# Nanobody design review: a Rap1a immunity protein from Kiloniella

The target was a Rap1a immunity protein domain-containing protein from Kiloniella, possibly represented here by a single domain. The site combined a helical surface with the loops beside it.

Target sequence: MFRIFIFGFLLFTSSNSFAGQQLTNKELAQLCNSEDRWYGGLCNGYITGTVESLLEMREQGLIAEAFCFPANTQRGQYIDLIRQSFANKAETQSAFENIVLTLREKYPCE

Starting nanobody (VHH), 113 residues: DVQLQASGGGSVQAGGSLRLSCVASQNIFRAFIGGWYRQVPGSQRERVALIFRGLTNYAGSVEGRFTISRDNAKNSIYLQMNNLKPEDSAVYYCRAESDGSYWGQGTQVTVSS

Co-folded model of the target and the binder:
């Protein structure tokens, strides 16, 4: 008596999502506006990780300049700017795009 | 408004398992930020487990024994509690963040020696 094993990927589930959809403005705003310190840490970590990655890639010549910080710009300044930006942006826009465009508007390069 | 319904509490002997469920009344699709907290009478409510997308965070006292998960199709988060200890006895609350911050009703977990 032979049993036929149907070989199927039953993980069609979020198969559409495993490399990661970009974080949306709505999702980042929810992290940033949470009273829970772990979610707040994720908010700040996303913002700073995005900014520092862009700066490093620019320094290595991998990307063009997206924005230009004045001397002595502190991490808290751009975090606060991004935390204030959500009300003026579409909820479905990527959080990454919002960060870049907001920083470019505030800190243009010559 | 979002309403949360927590269930799955009960009594179990030490070493046993329970699974808590928390169902949201609205589709908090993709943006569901969730967590489980617990409270013993006379103490502040303490964080047990949090989830955001695939990222999880656990209190040290439950790490390795408890697992938080999410099912977006059912608007639900779960807490699988294995190897339960008497000190896990508490009222457990779920929390969700969407358009605001919402708490479920408590569900009692009692672990006997």
């Amino acid at each position: 008596m032979f049993r036929i094993f149907i070989f199927g990927f039953l993980l069609f589930t979020s198969s559409n999502s495993f490399a990661g959809q970009q974080l949306t403005n709505k999702e980042l705003a929810q992290l940033c506006n949470s009273e829970d310190r772990w979610y707040g840490g994720l908010c700040n970590g996303y913002i700073t990780g995005t900014v520092e990655s862009l700066l490093e890639m620019r320094e290595q010549g991998l990307i063009a300049e997206a924005f230009c910080f004045p001397a002595n710009t502190q991490r808290g300044q751009y975090i606060d700017l991004i935390r204030q930006s959500f009300a003026n942006k579409a909820e479905t826009q990527s959080a990454f795009e919002n960060i870049v465009l907001t920083l470019r508007e505030k800190y243009p390069c010559e | 408004d979002v309403q949360l319904q927590a269930s799955g509490g009960g009594s179990v002997q030490a070493g046993g398992s329970l699974r808590l469920s928390c169902v949201a009344s609205q589709n908090i699709f993709r943006a569901f930020i969730g967590g489980w907290y617990r409270q013993v009478p006379g103490s502040q409510r303490e964080r047990v487990a949090l989830i955001f997308r695939g990222l999880t965070n656990y209190a040290g006292s439950v790490e390795g024994r408890f697992t938080i998960s999410r099912d977006n199709a059912k608007n639900s988060i779960y807490l699988q509690m294995n190897n339960l200890k008497p000190e896990d006895s508490a009222v457990y609350y779920c929390r969700a963040e969407s358009d605001g911050s919402y708490w479920g009703q408590g569900t009692q977990v009692t672990v006997s020696s």

Numbering runs sequentially along each chain and follows no antibody scheme. Nothing here was measured: every structure and effect is a computed prediction.

On the target, the helices contributed K26, E27, Q30, L31, W38, Y39 and L42, and the loops Q21 to T24 and S34 to D36. The starting binder set its I33 against target Q30 and Y39, and laid the CDR2 residues L50, F52, L55 and N57 over the hydrophobic patch around target W38 and Y39. Binder R53 paired with target E27, framework Y37 and R47 engaged target D36, and E97 in CDR3 met target S34.

A script chose the mutations, all of them in the binder. Each candidate was built on and compared with the best design so far, called the template.

## CDR1 and CDR2 against the target helices

At a first look, I33F/G34K/R53K/D99H seemed neutral for predicted binding and was not kept. Binder K53 preserved the salt bridge to target E27 but lost arginine's contacts with Q21 and L23. In CDR1, F33 gave up isoleucine's packing on target Q30 and Y39, while K34 kept the backbone hydrogen bond to Y39, packed on that ring and bonded to target S34. Binder position 99 made no steady contact either way. The pose shifted, bringing binder F32 onto target Q30 and taking E97 off target S34, so gains and losses may have cancelled.

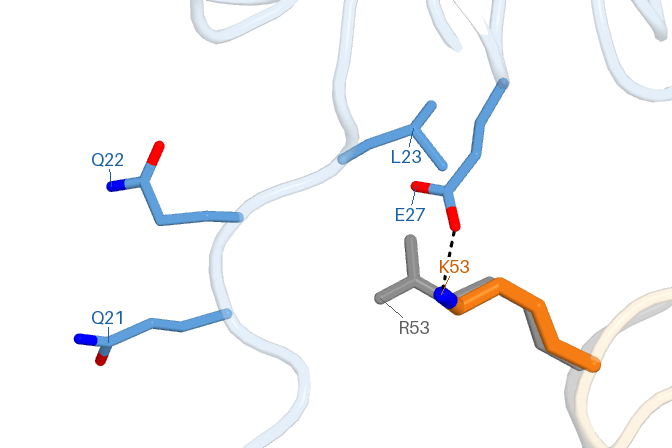
R53K near target Q21, Q22, L23 and E27, with the old side chain in gray, the new one in orange and target residues in blue. Throughout, dashed lines are the polar contacts of just the one model drawn; the text goes by what most predictions agree on, which may be fewer bonds.

I33Q/L50Y was predicted to be strongly unfavorable for binding, and no reliable complex emerged. Binder I33 had rested on target Q30 and Y39, and L50 on target D36, W38 and Y39. A polar amide at the first position or a bulky ring at the second could have disturbed this packing.

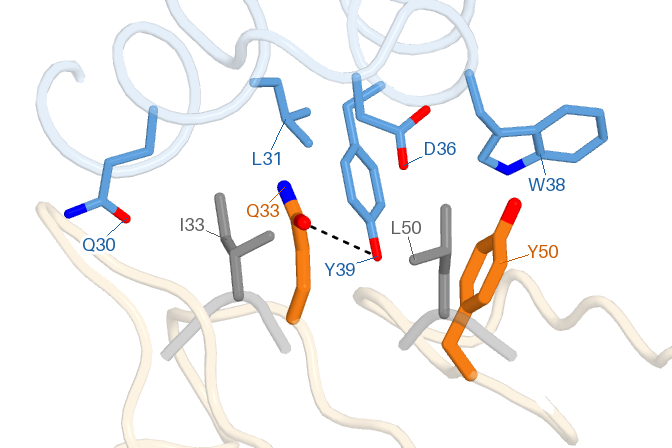
I33Q/L50Y with target Q30, L31, D36, W38 and Y39.

I33E alone was likely to be highly detrimental relative to the template. Its placement on the target was uncertain, but the simplest inference was that a carboxylate was costly to shield from water where isoleucine had lain against target Q30 and Y39.

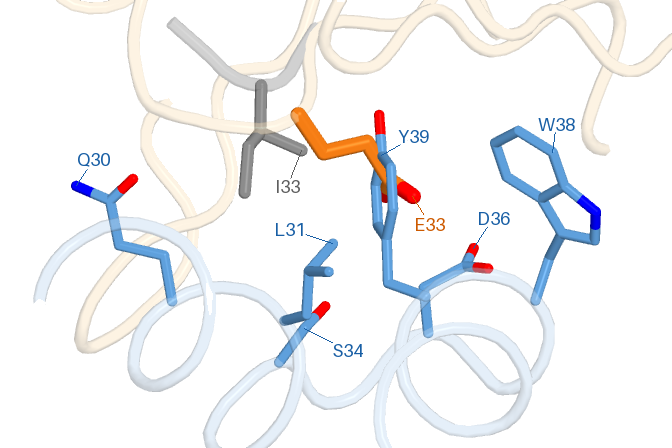
I33E, laid onto the earlier design's pose, with target Q30, L31 and Y39.

For I51V/R53K, the computed verdict was also very unfavorable, with no dependable pose. Binder I51 had bonded to target Y39 through its backbone, which valine could in principle do too. Lysine at 53 had been tolerated in the first candidate, casting some suspicion on valine, though different accompanying mutations might have compensated there.

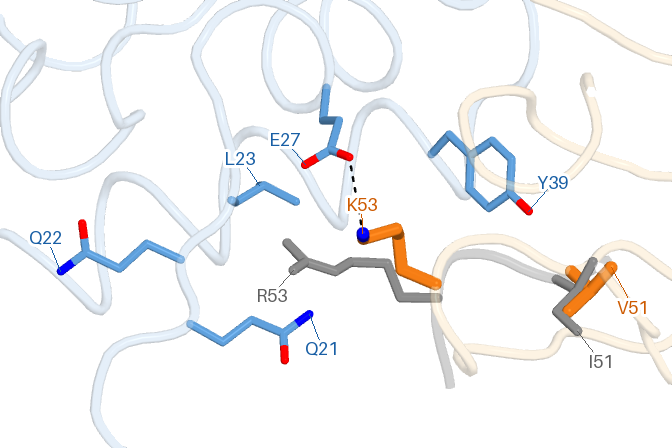
R53K and I51V with target Q21, L23, E27 and Y39.

With I33M, predicted affinity increased, and this candidate became the template. Methionine retained the packing on target Q30 and Y39 and also reached L31, plausibly because its unbranched, nonpolar chain could extend farther. Binder R53 gained a hydrogen bond to the backbone of target Q22, while F52 stopped packing on target Y39 and E97 on target S34.

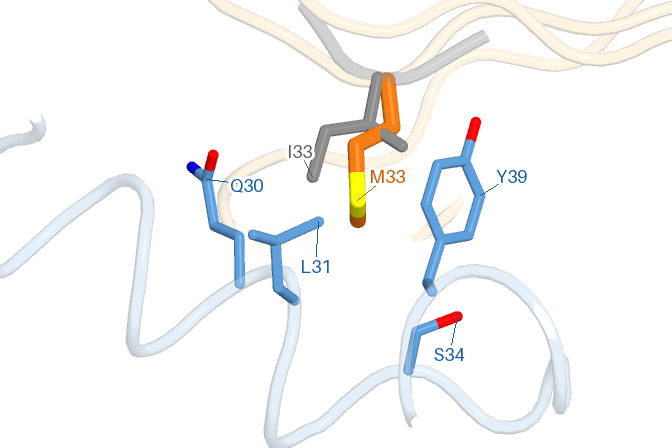
I33M with target Q30, L31, S34 and Y39.

## The CDR1 rim and the W38 patch

F32Q/T56L appeared to leave predicted binding unchanged and was set aside. Binder F32 had only grazed target Q30, and the glutamine only grazed E27. Position 56 in CDR2 stayed at the edge of target W38, so neither residue had much contact to lose. At target D36, a hydrogen bond from binder Y37 appeared as the salt bridge from R47 disappeared.

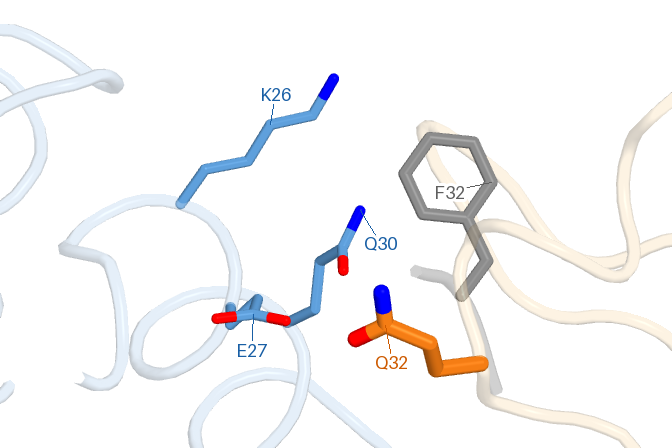
F32Q with target K26, E27 and Q30.

F29G/R30S was favorable for modelled binding and was carried forward with M33. Neither old side chain held a steady contact in the template. Afterwards, G29 still made none and S30 merely brushed target Q21, but neighboring binder A31 now packed on target E27. Smaller residues may have let CDR1 settle closer, although the credit could not be divided between them.

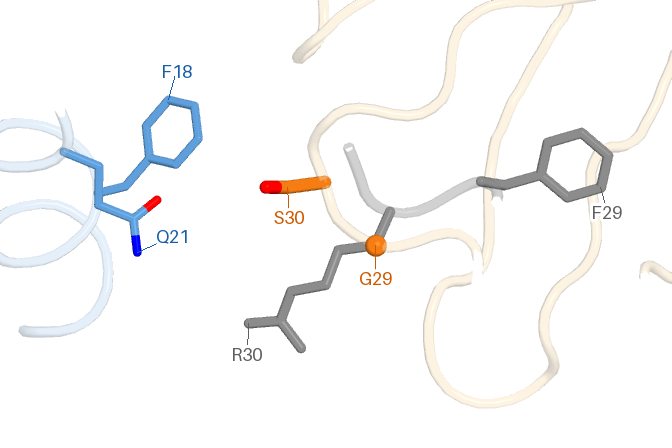
R30S and F29G near target F18 and Q21, with the old binder laid onto the new pose.

G34L/F52Q/L55F/S98Y was expected to bind far less well than the template, and it found no convincing pose. Binder F52 had spanned target L23, E27, L31, W38 and L42, a largely hydrophobic surface that glutamine would probably cover poorly. The other mutations added bulk near target Y39, W38 and Q30, so crowding was also possible.

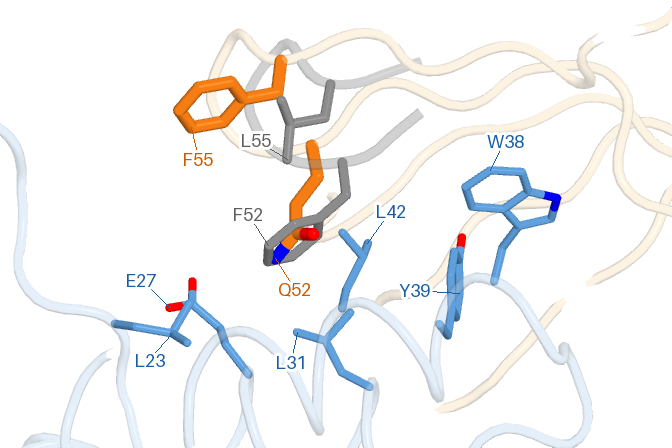
F52Q and L55F with target L23, E27, L31, W38, Y39 and L42.

T56S had no evident effect on predicted binding, and threonine stayed. Both side chains barely reached target W38, suggesting that the lost methyl group had contributed little.

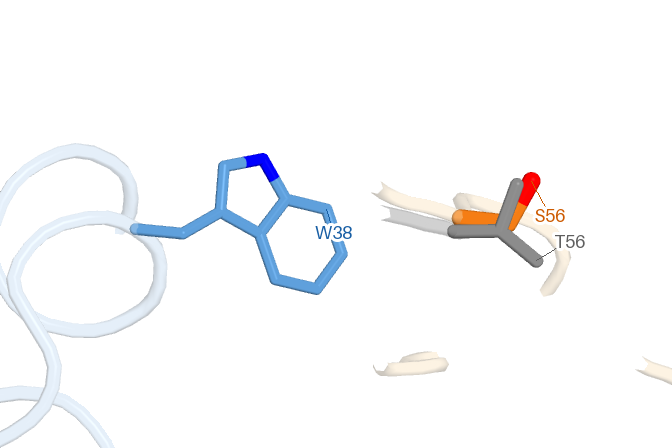
T56S beside target W38.

With L50F/E97T, predicted affinity fell sharply and the pose became unreliable. Binder L50 had packed on target W38 and Y39, while E97 bonded to target S34 and lay against Y39. This was another aromatic replacement for L50 in a poor candidate, hinting at limited room, but the shorter, uncharged residue at 97 could equally have been responsible.

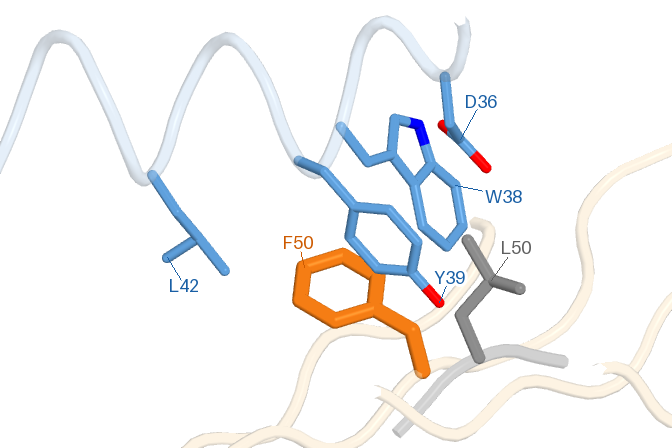
L50F with target D36, W38, Y39 and L42.

T56V looked neutral in the prediction and was not adopted. Exchanging the hydroxyl for a methyl left the same marginal contact with target W38.

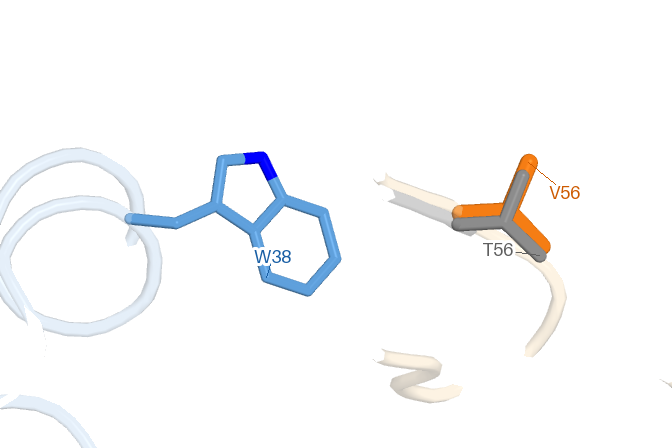
T56V beside target W38.

T56Y was likewise neutral for computed binding, leaving the template in place. Even an aromatic ring only skimmed target W38. The bond from binder Y37 to target D36 appeared again without a clear benefit.

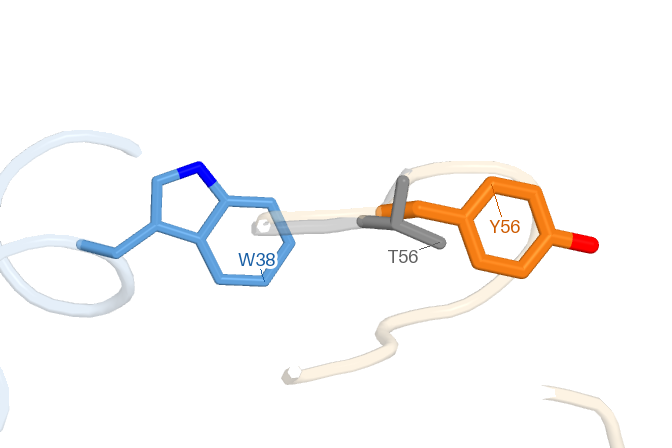
T56Y beside target W38.

A31S/G34A/L50I/F52M was likely to be severely detrimental to binding, and it could not be placed with confidence. Each change was chemically modest, but together they altered the binder residues facing target E27, Y39, W38 and L31. Branching at 50 and loss of the flat ring at 52 may have spoiled the fit despite keeping both positions hydrophobic.

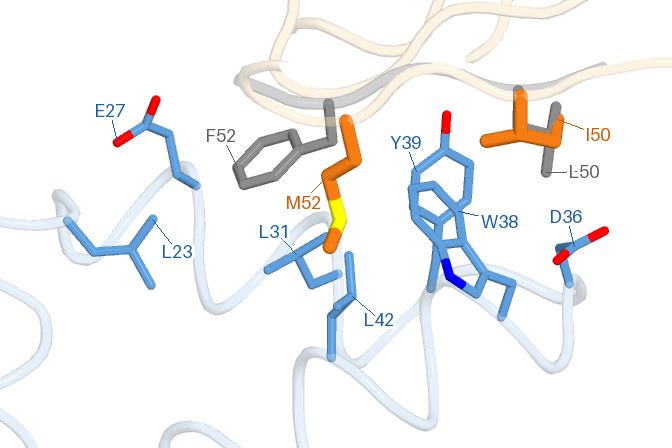
F52M and L50I, laid onto the earlier design's pose, with target L23, L31, W38, Y39 and L42.

## Around Y39 and the S34 loop

For I51K/S98Q, the prediction showed essentially no effect, and the template stood. Binder K51 kept the hydrogen bond to target Y39, as a backbone interaction would allow, and position 98 in CDR3 remained just within reach of target Q30. A new salt bridge from binder D99 to target K26 and the bond from binder Y37 to target D36 brought no net gain.

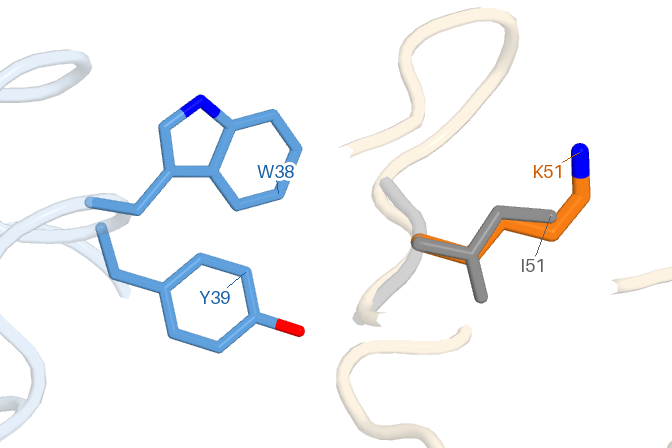
I51K with target W38 and Y39.

As a result of M33L/G34N/G54D/S98Q, predicted affinity rose, and all four mutations entered the template. Binder N34 kept glycine's backbone bond to target Y39 and added packing against the ring. L33 lost methionine's steady contacts with target Q30, L31 and Y39, but binder F32 now packed on Q30 and Y39, and binder S30 made a backbone hydrogen bond with target Q30. Binder A31 left target E27, and E97 left target Y39. Neither D54 nor Q98 held a steady contact. A rearranged CDR1 was a plausible explanation, though no mutation could be credited individually.

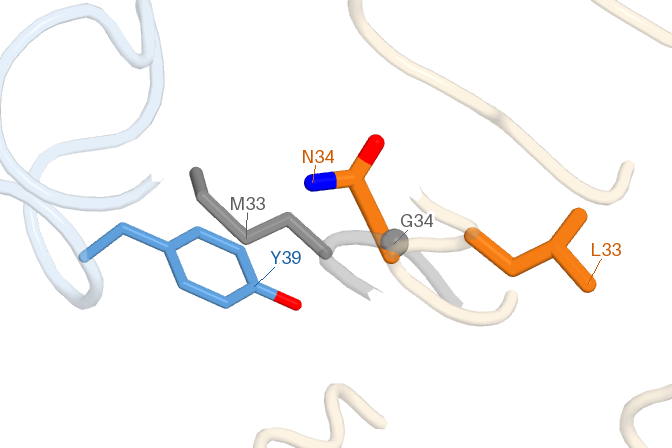
M33L and G34N near target Y39, with the old binder laid onto the new pose.

S30Q/I51V/L55T/E97D seemed to hurt predicted binding badly. The binder's new glutamine at 30 lost the bond to target Q30. T55 still touched target W38 but no longer L42. D97 kept the hydrogen bond to target S34, yet lost glutamate's packing there and its bond to the backbone of target E35. Moving away from the like charge of E35 did not rescue the candidate. V51 retained its backbone bond to target Y39, though binder F52 lost that ring. Shorter side chains at 55 and 97 may have left the patch and loop less well covered.

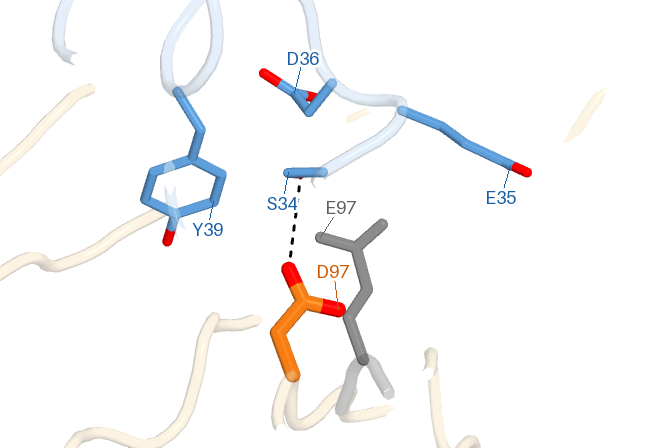
E97D with target S34, E35, D36 and Y39.

## CDR2 facing E27

F52W/N57Q was unfavorable for predicted binding and was dropped. Tryptophan kept the packing on target L23, E27, L31 and Y39 and added hydrogen bonds to target Q30 and the E27 backbone, but lost W38. Binder Q57 packed on W38 as asparagine had. Binder R53 gained packing on target E27 but lost its bond to Q22, and binder S30 lost its bond to target Q30. The larger ring may have displaced its neighbors, although N57Q could have contributed.

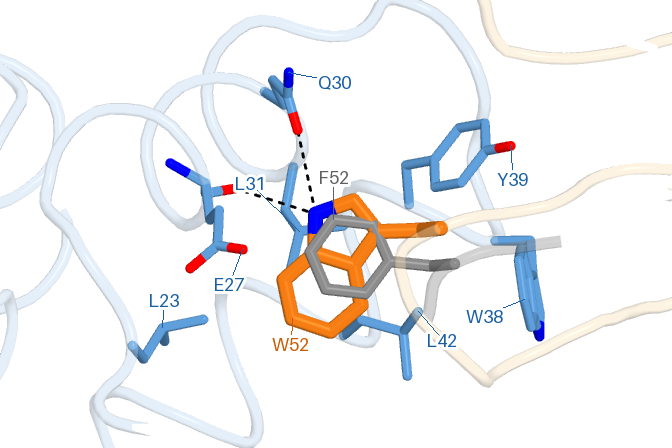
F52W with target L23, E27, Q30, L31, W38 and Y39.

R53V was likely to weaken binding greatly relative to the template. Arginine had formed a salt bridge with target E27, packed on L23 and bonded to the backbones of Q21 and Q22. Valine only grazed E27, and the bond from binder S30 to target Q30 also vanished. As the sole mutation, it gave direct support to the inference that this position needed reach and positive charge.

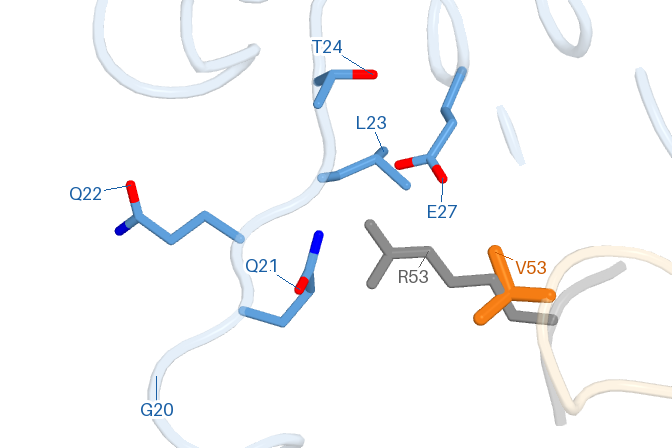
R53V with target Q21, Q22, L23 and E27.

## The whole interface

The best design overall came from the M33L/G34N/G54D/S98Q candidate and differed from the start by F29G/R30S/I33L/G34N/G54D/S98Q. It was predicted to bind far better than the starting nanobody, with a confidently modelled interface.

Final sequence: DVQLQASGGGSVQAGGSLRLSCVASQNIGSAFLNGWYRQVPGSQRERVALIFRDLTNYAGSVEGRFTISRDNAKNSIYLQMNNLKPEDSAVYYCRAEQDGSYWGQGTQVTVSS

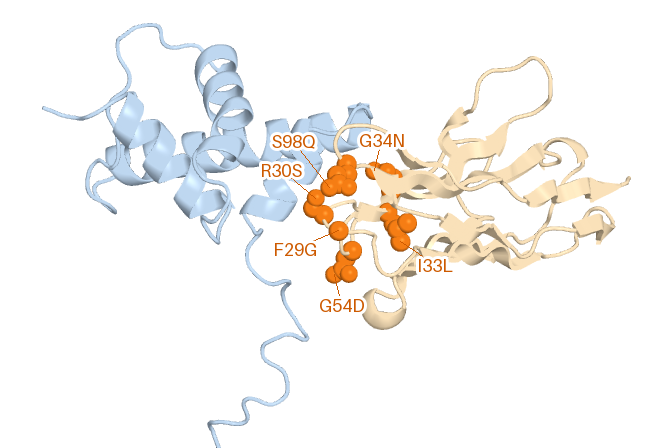
The final complex, with the target in pale blue, the binder in pale orange and side chains that differ from the start as orange spheres.

The predictions favored a long, positive side chain at binder position 53, ideally arginine, to meet target E27 and the Q21–Q22 backbone. Over the target patch of L23, L31, W38, Y39 and L42, they favored keeping binder L50, F52 and L55, with N57 alongside. Every candidate that replaced one of those three hydrophobic residues fared worse, though always with other mutations present.

In CDR1, the favored combination had small residues at 29 and 30, F32 against target Q30 and Y39, and N34 against Y39. Position 33 suited a nonpolar residue even without direct contact. Target Y39 also bonded to the backbones of binder 34 and 51. At the target's S34–D36 loop, the preferred arrangement had binder E97 on S34 and the E35 backbone, R95 paired with E35, and Y37 bonded to D36.

The clearest things to avoid were an acid at binder position 33 and a short hydrophobic residue at 53. Valine at 51 and shorter residues at 97 were suspect but never tested alone. Binder position 56 accepted varied side chains without any predicted gain.